Side-chain changes in a minibinder against a HicB-like antitoxin

The target was a protein containing a HicB-like antitoxin domain, from a family found in bacterial toxin-antitoxin systems. Its site combined strands and loops bearing a tryptophan and several acidic side chains with a helix offering a largely hydrophobic face.

Target sequence, possibly one domain of the protein: MTLLSWNEYVRLALTYAEFTQNEDEGWTVEVPVLPGCVTWGESRAEAALMAEDAVHGWLVTALRFGDEIPLIDGYSLGYIDDGNGMEVAHAEVSA

Starting binder, 92 residues: SPMTPEIRKKLISLLKKLIKALEEGKSNKKIIRILNKFLKLAESTPRVQLLKFLVTLYFMDKAYNKDEELEEQAKQAAIKVAKELIEDVKNA

Co-folded model of the target and the binder:
């Protein structure tokens, strides 16, 4: 099982984001690899920022309620291997 | 930002639209548009963050075809918090 840090998982999930310009107003973004992950913004750029926020919120909600974190391209979320935290710990050890 | 009477009225209107959309079982796309318009104007208080979290939970429960009772509980919790926020905005 191949693990990703939190931020790596978020970035991978966002590569699957689907942007739709609405007929009436703004842009909807869905991240179908994360069921129920949907957001909206007035512009495409705003919707992209909201999509990143929505992925973070989705993950927090899933972890708090014990919902399954999906595999994306065979990768799993590595709870212990947070790239920022683990990289700092590895730097201390290698120093 | 300062709460003008115009902003207060808009916040209450958006919360009422959100409640109606939740009660009527509108699509997640419709609900999130109303919510994000509200979030753009609202001060980010703990109760506002709770509403955002409960709507996210509701969307996930629907998408995973969770127990109908769990889905309904998330929906009703979001509605309850939205009603509490209407009172917060009225009293602000």
């Amino acid at each position: 099982m191949t693990l990703l840090s939190w931020n790596e998982y978020v970035r991978l999930a966002l590569t699957y984001a689907e942007f739709t310009q609405n007929e009436d107003e703004g842009w909807t973004v869905e991240v179908p690899v994360l069921p129920g992950c949907v957001t909206w913004g007035e512009s495409r750029a705003e919707a992209a920022l909201m999509a990143e926020d929505a992925v973070h919120g989705w993950l927090v909600t899933a972890l708090r309620f014990g919902d399954e974190i999906p595999l994306i391209d065979g990768y799993s979320l590595g709870y212990i291997d947070d790239g920022n935290g683990m990289e700092v710990a590895h730097a201390e050890v290698s120093a | 930002s300062p709460m003008t009477p115009e902003i207060r009225k808009k916040l209450i209107s958006l919360l009422k639209k959100l409640i109606k959309a939740l009660e009527e079982g509108k699509s997640n796309k419709k609900i999130i548009r109303i919510l994000n318009k509200f979030l753009k104007l609202a001060e980010s208080t703990p109760r506002v963050q709770l509403l955002k979290f409960l709507v996210t939970l509701y969307f996930m429960d629907k998408a995973y075809n969770k127990d109908e009772e769990l889905e309904e509980q998330a929906k009703q919790a979001a509605i309850k918090v939205a009603k509490e926020l209407i009172e917060d905005v009225k009293n602000a």

Binder helix 2 lay against the target's strands around W40, while helix 3 ran from target P35 across W58, T61 and F65. All structures were computed, and each statement about binding is a prediction drawn from a modelled interface, not a measurement. Each round altered the parent, meaning the best design up to that point. Residues below belong to the binder unless assigned to the target.

Round 1 made the change K40Y, and predicted affinity fell sharply. On helix 2, K40 had formed salt bridges with target E42 and E46, whereas the variant could not be placed reliably. Tyrosine carries no positive charge, which probably left this acidic patch without a suitable partner.

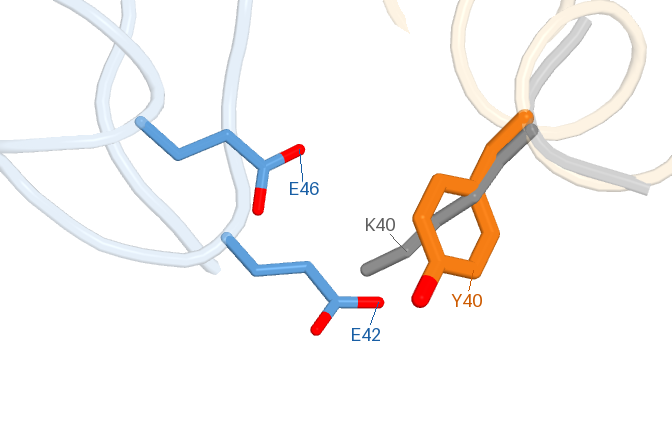
K40Y beside target E42 and E46, overlaid on the parent's pose, with the old side chain gray, the new one orange and target residues blue. These views use one predicted model apiece and draw its polar contacts as dashes; only those that persist from model to model count as bonds in the text.

Round 2 combined F59N and Y64I on helix 3, leaving predicted binding about the same. F59 had rested on target G36 and V38, which N59 only grazed. Y64 had lain against target P35 and W58, while I64 just brushed target P35 and D67. The salt bridge from K66 to target D67 also disappeared. Neither ring appeared essential, but the parent was kept.

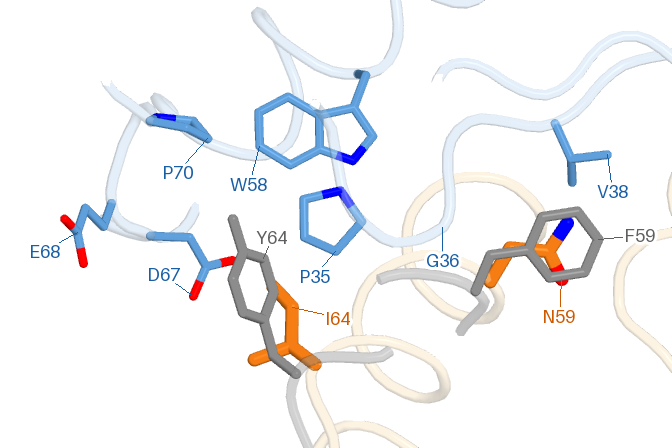
F59N and Y64I near target P35, G36, V38, W58 and D67.

With K37I in round 3, the binder was predicted to bind far more weakly. K37, on helix 2, had paired with target E25 and leaned on target W40. Lysine suits such a spot because its hydrocarbon stem can cover a ring while its tip reaches a carboxylate. Isoleucine offers only hydrocarbon, and no dependable complex emerged.

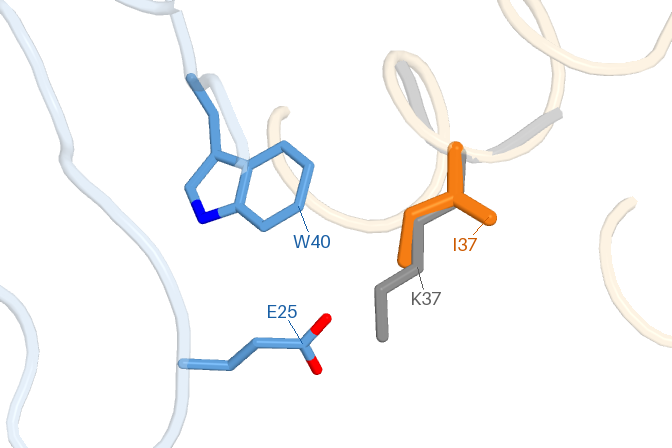
K37I overlaid on the parent's pose beside target E25 and W40.

Round 4, K37G with T56W, underperformed badly in silico, and its placement was uncertain. Glycine removed the side chain that had met target E25 and W40, and can destabilize a helix. On helix 3, tryptophan may have crowded target T61, where the small T56 had fitted. The effects could not be separated.

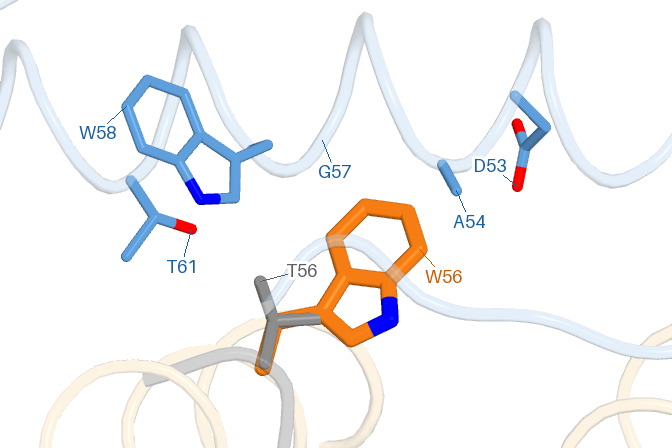
T56W among target D53, G57, W58 and T61.

Round 5 paired K37I with F53L, and predicted binding was much weaker. F53, on helix 3, had covered target T61, R64 and F65; the variant gave no trustworthy arrangement to compare. Since K37I alone had already cost heavily, little could be learned about the leucine.

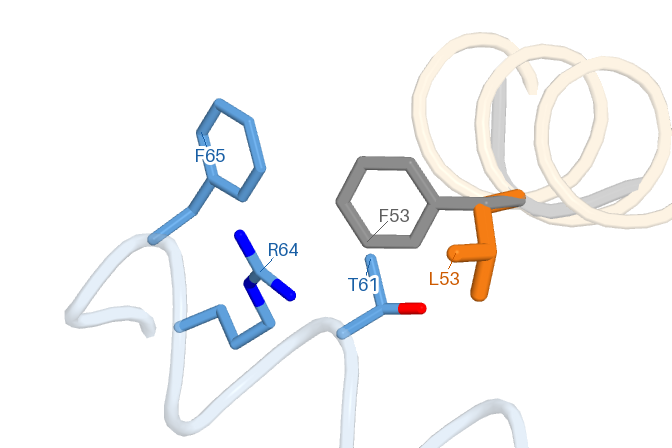
F53L overlaid on the parent's pose beside target T61, R64 and F65.

M60I and Y64K, in round 6, left predicted affinity essentially level and were not retained. On helix 3, I60 preserved methionine's packing against target W58, T61 and A62 but no longer reached target D67. K64 formed a salt bridge with that aspartate as K66 lost its own, so one lysine may simply have stood in for another.

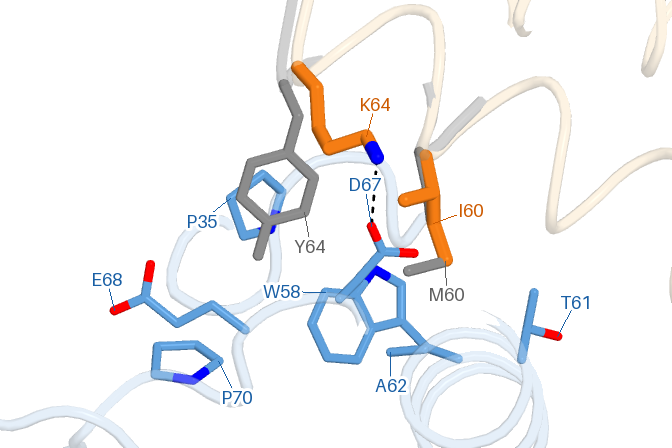
M60I and Y64K near target W58, T61, A62 and D67.

Round 7 tried K37Y, and predicted affinity fell steeply. A tyrosine might in principle stack on target W40, but it cannot replace the salt bridge to target E25, and the binder found no convincing position. Together with K37I, this suggested that nonpolar contact alone was insufficient here.

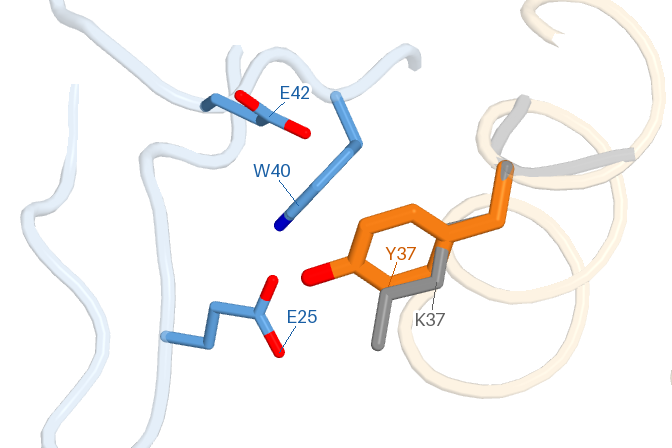
K37Y overlaid on the parent's pose near target E25, W40 and E42.

In round 8, A63L underperformed in silico by a wide margin. The methyl group of A63, on helix 3, had sat against P35 in a target loop. Leucine probably needed more room than was available, although the variant's geometry was too uncertain to confirm a clash.

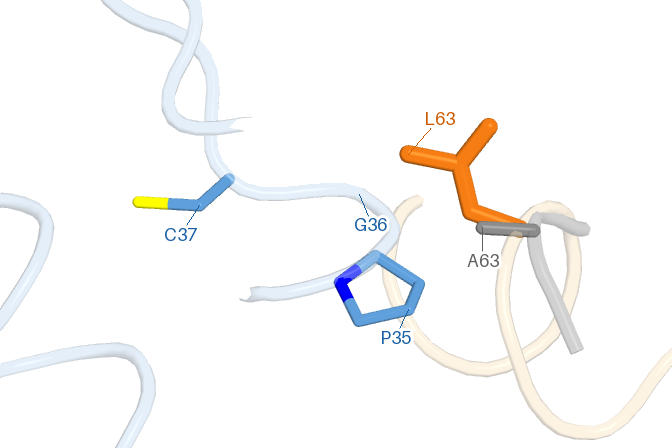
A63L overlaid on the parent's pose beside target P35, G36 and C37.

Round 9 introduced R33T and K52D, and predicted binding was far weaker. R33, on helix 2, had bridged to target D24 and lain on target W40, while K52, on helix 3, had paired with target D53. No reliable complex formed in the model. Threonine lacks arginine's reach and charge, and aspartate would set acid against acid, so either change could have been responsible.

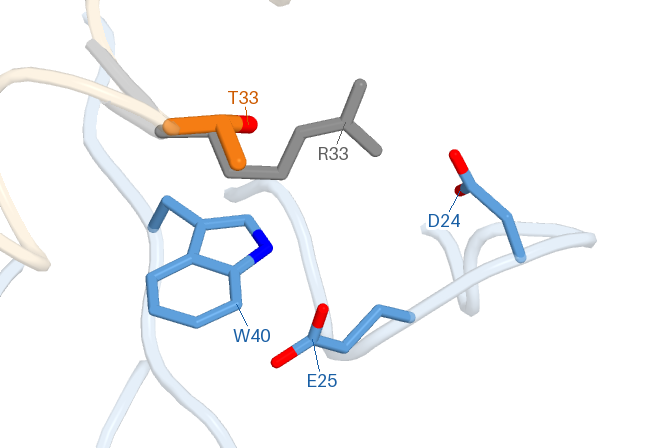
R33T overlaid on the parent's pose near target D24, E25 and W40.

M60Y in round 10 made no appreciable difference to predicted affinity, and the parent stayed. Y60 still covered target W58, T61 and A62 and added a hydrogen bond to target D67. However, F53 lost touch with target T61 and F65, and T56 with target T61, so the local gain may have been offset along the helix.

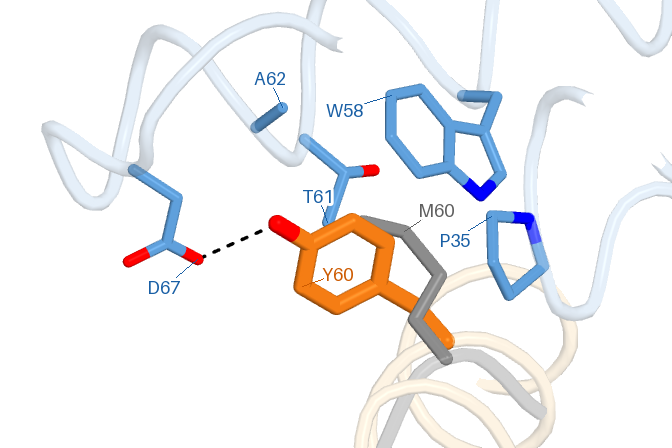
M60Y among target W58, T61, A62 and D67.

Round 11 joined F53L to Y64I, and the variant was predicted to bind much more weakly. Its docking was unresolved, with rings removed that had faced target T61, R64 and F65 at one end and target P35 and W58 at the other. Because Y64I had been tolerated in round 2, suspicion fell on F53L, though that change was never tested alone.

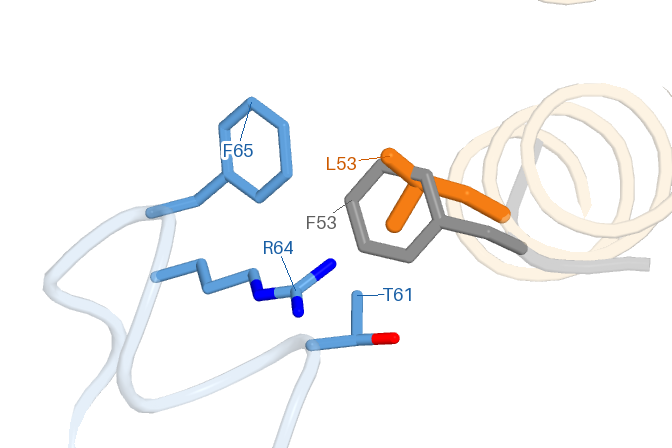
F53L beside target T61, R64 and F65.

Predicted affinity fell with F59L and Y64F in round 12. Both side chains remained hydrophobic where the parent had met target G36 and V38, and target P35 and W58, yet the binding mode became uncertain. The contacts did not explain why this pair fared worse than the more drastic pair of round 2.

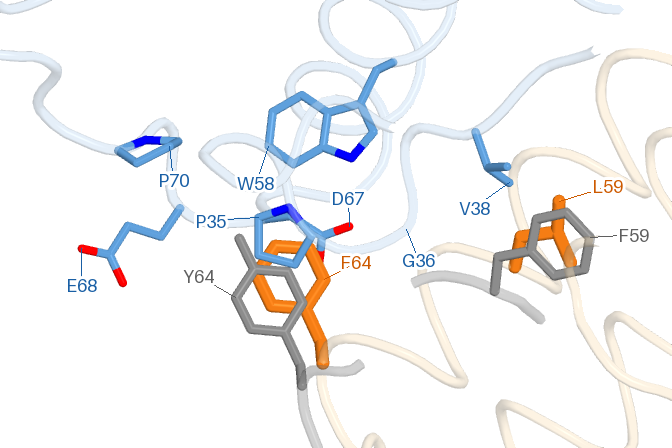
F59L and Y64F near target P35, G36, V38 and W58.

Round 13, R33W with F59I, greatly underperformed in silico and yielded no well-defined complex. Tryptophan could not reproduce the salt bridge from R33 to target D24, and the branched isoleucine may have fitted poorly over target G36 and V38. As in round 9, the arginine was implicated but not isolated.

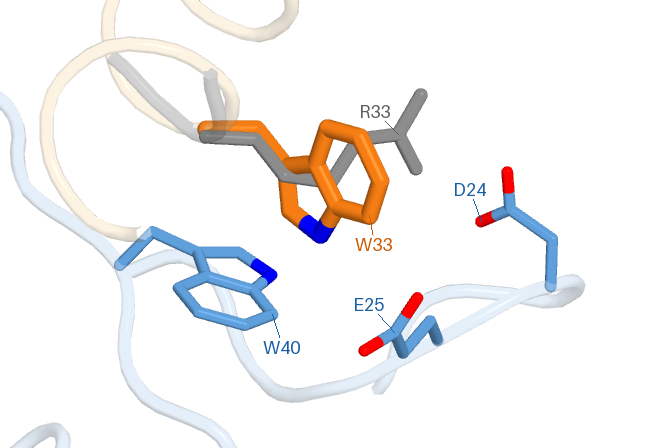
R33W overlaid on the parent's pose near target D24, E25 and W40.

Round 14 made the change L57A, and predicted affinity rose sharply. On helix 3, leucine had touched target T61 and F65, whereas alanine touched only the phenylalanine. A large gain from less contact suggested that leucine had been too bulky, and that a methyl group let the helices settle together more comfortably. This variant became the parent.

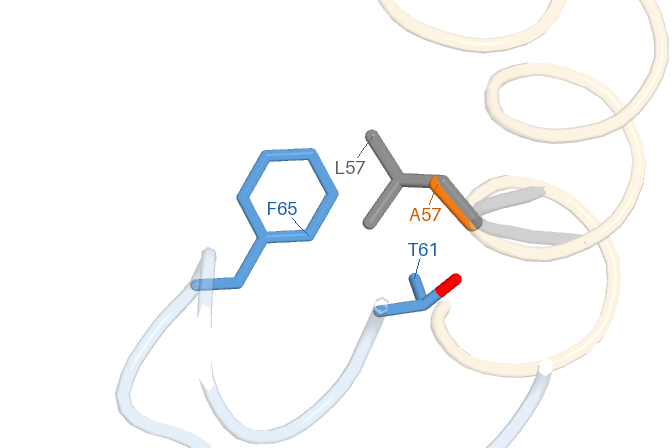
L57A facing target T61 and F65.

In round 15, F53Q and T56K made predicted binding far weaker than that of the new parent, and both were dropped. The variant had no clear placement. Glutamine put a polar amide where F53 had covered target T61, R64 and F65, and lysine put a long, charged chain where T56 had met target T61. Either could have disturbed this close, largely nonpolar fit.

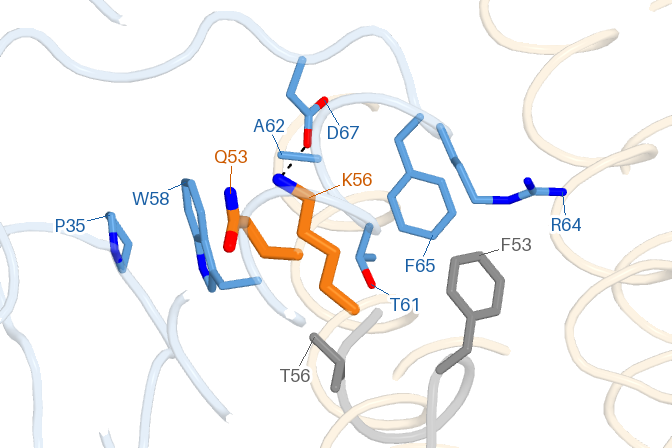
F53Q and T56K near target W58, T61, R64 and F65.

Round 16 brought F53M and L70K, and the design was predicted to bind more tightly. M53 kept the contacts with target T61, R64 and F65, perhaps following their shape better than a rigid ring. Position 70, on helix 4, made no lasting target contact as either leucine or lysine, though an indirect contribution could not be excluded. Both changes were carried forward.

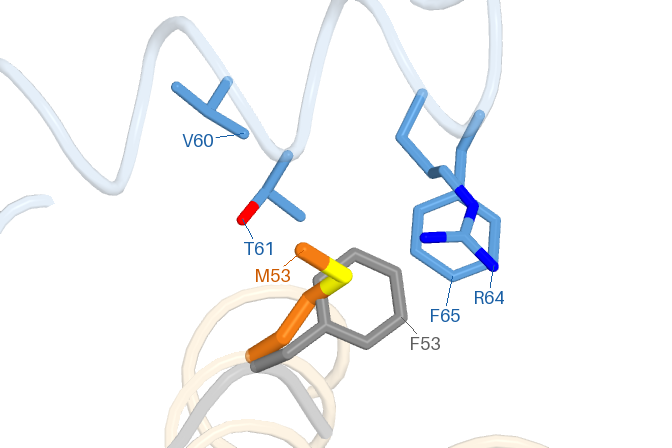
F53M beside target V60, T61, R64 and F65.

With Y64N and K70R, round 17 outperformed that parent in silico. Y64 had rested on target P35 and, in this parent, hydrogen-bonded to the backbone of target E68; N64 made no persistent contact. R70, unlike the lysine before it, formed a salt bridge with target D67. Arginine's reach plausibly helped, but the changes arrived together and both were kept.

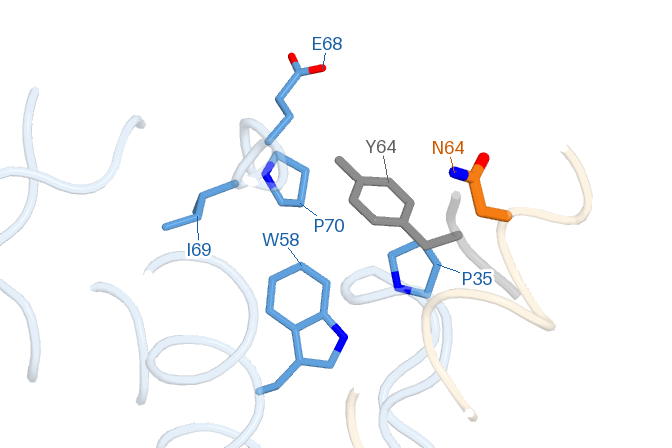
Y64N near target P35, W58 and E68.

The best design overall came from round 17. It differed from the start by F53M, L57A, Y64N and L70R, and its predicted binding was far stronger, with a confidently modelled interface.

Final sequence: SPMTPEIRKKLISLLKKLIKALEEGKSNKKIIRILNKFLKLAESTPRVQLLKMLVTAYFMDKANNKDEEREEQAKQAAIKVAKELIEDVKNA

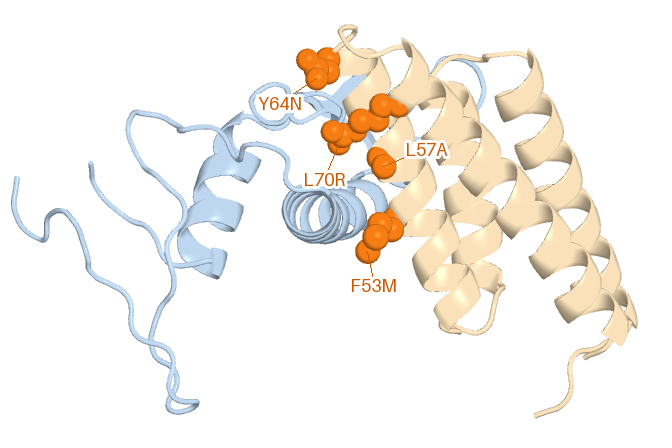
The final complex, with the target pale blue, the binder pale orange and side chains that differ from the start as orange spheres.

Against this target, the predictions favored long, positive side chains on helix 2: K37 for target E25 and W40, K40 for target E42 and E46, and, less certainly, R33 for target D24 and W40. Nearby, I32 lay on target V38 and T39, and N36 hydrogen-bonded to target T39 and the W40 backbone, though neither was varied. K52 and R70 extended the charge pairing to target D53 and D67.

On helix 3, the predictions favored fit over bulk: alanine at 57 against target F65 and at 63 against target P35, with a flexible, nonpolar M53 and a compact T56 beside target T61. Position 60 accepted several hydrophobic shapes, position 64 did not need a ring, and position 59 gave mixed evidence. The changes to avoid were loss of charge at 37 or 40 and leucine at 57 or 63. Paired changes also cautioned against a neutral residue at 33, an acid at 52, leucine or glutamine at 53, and large side chains at 56.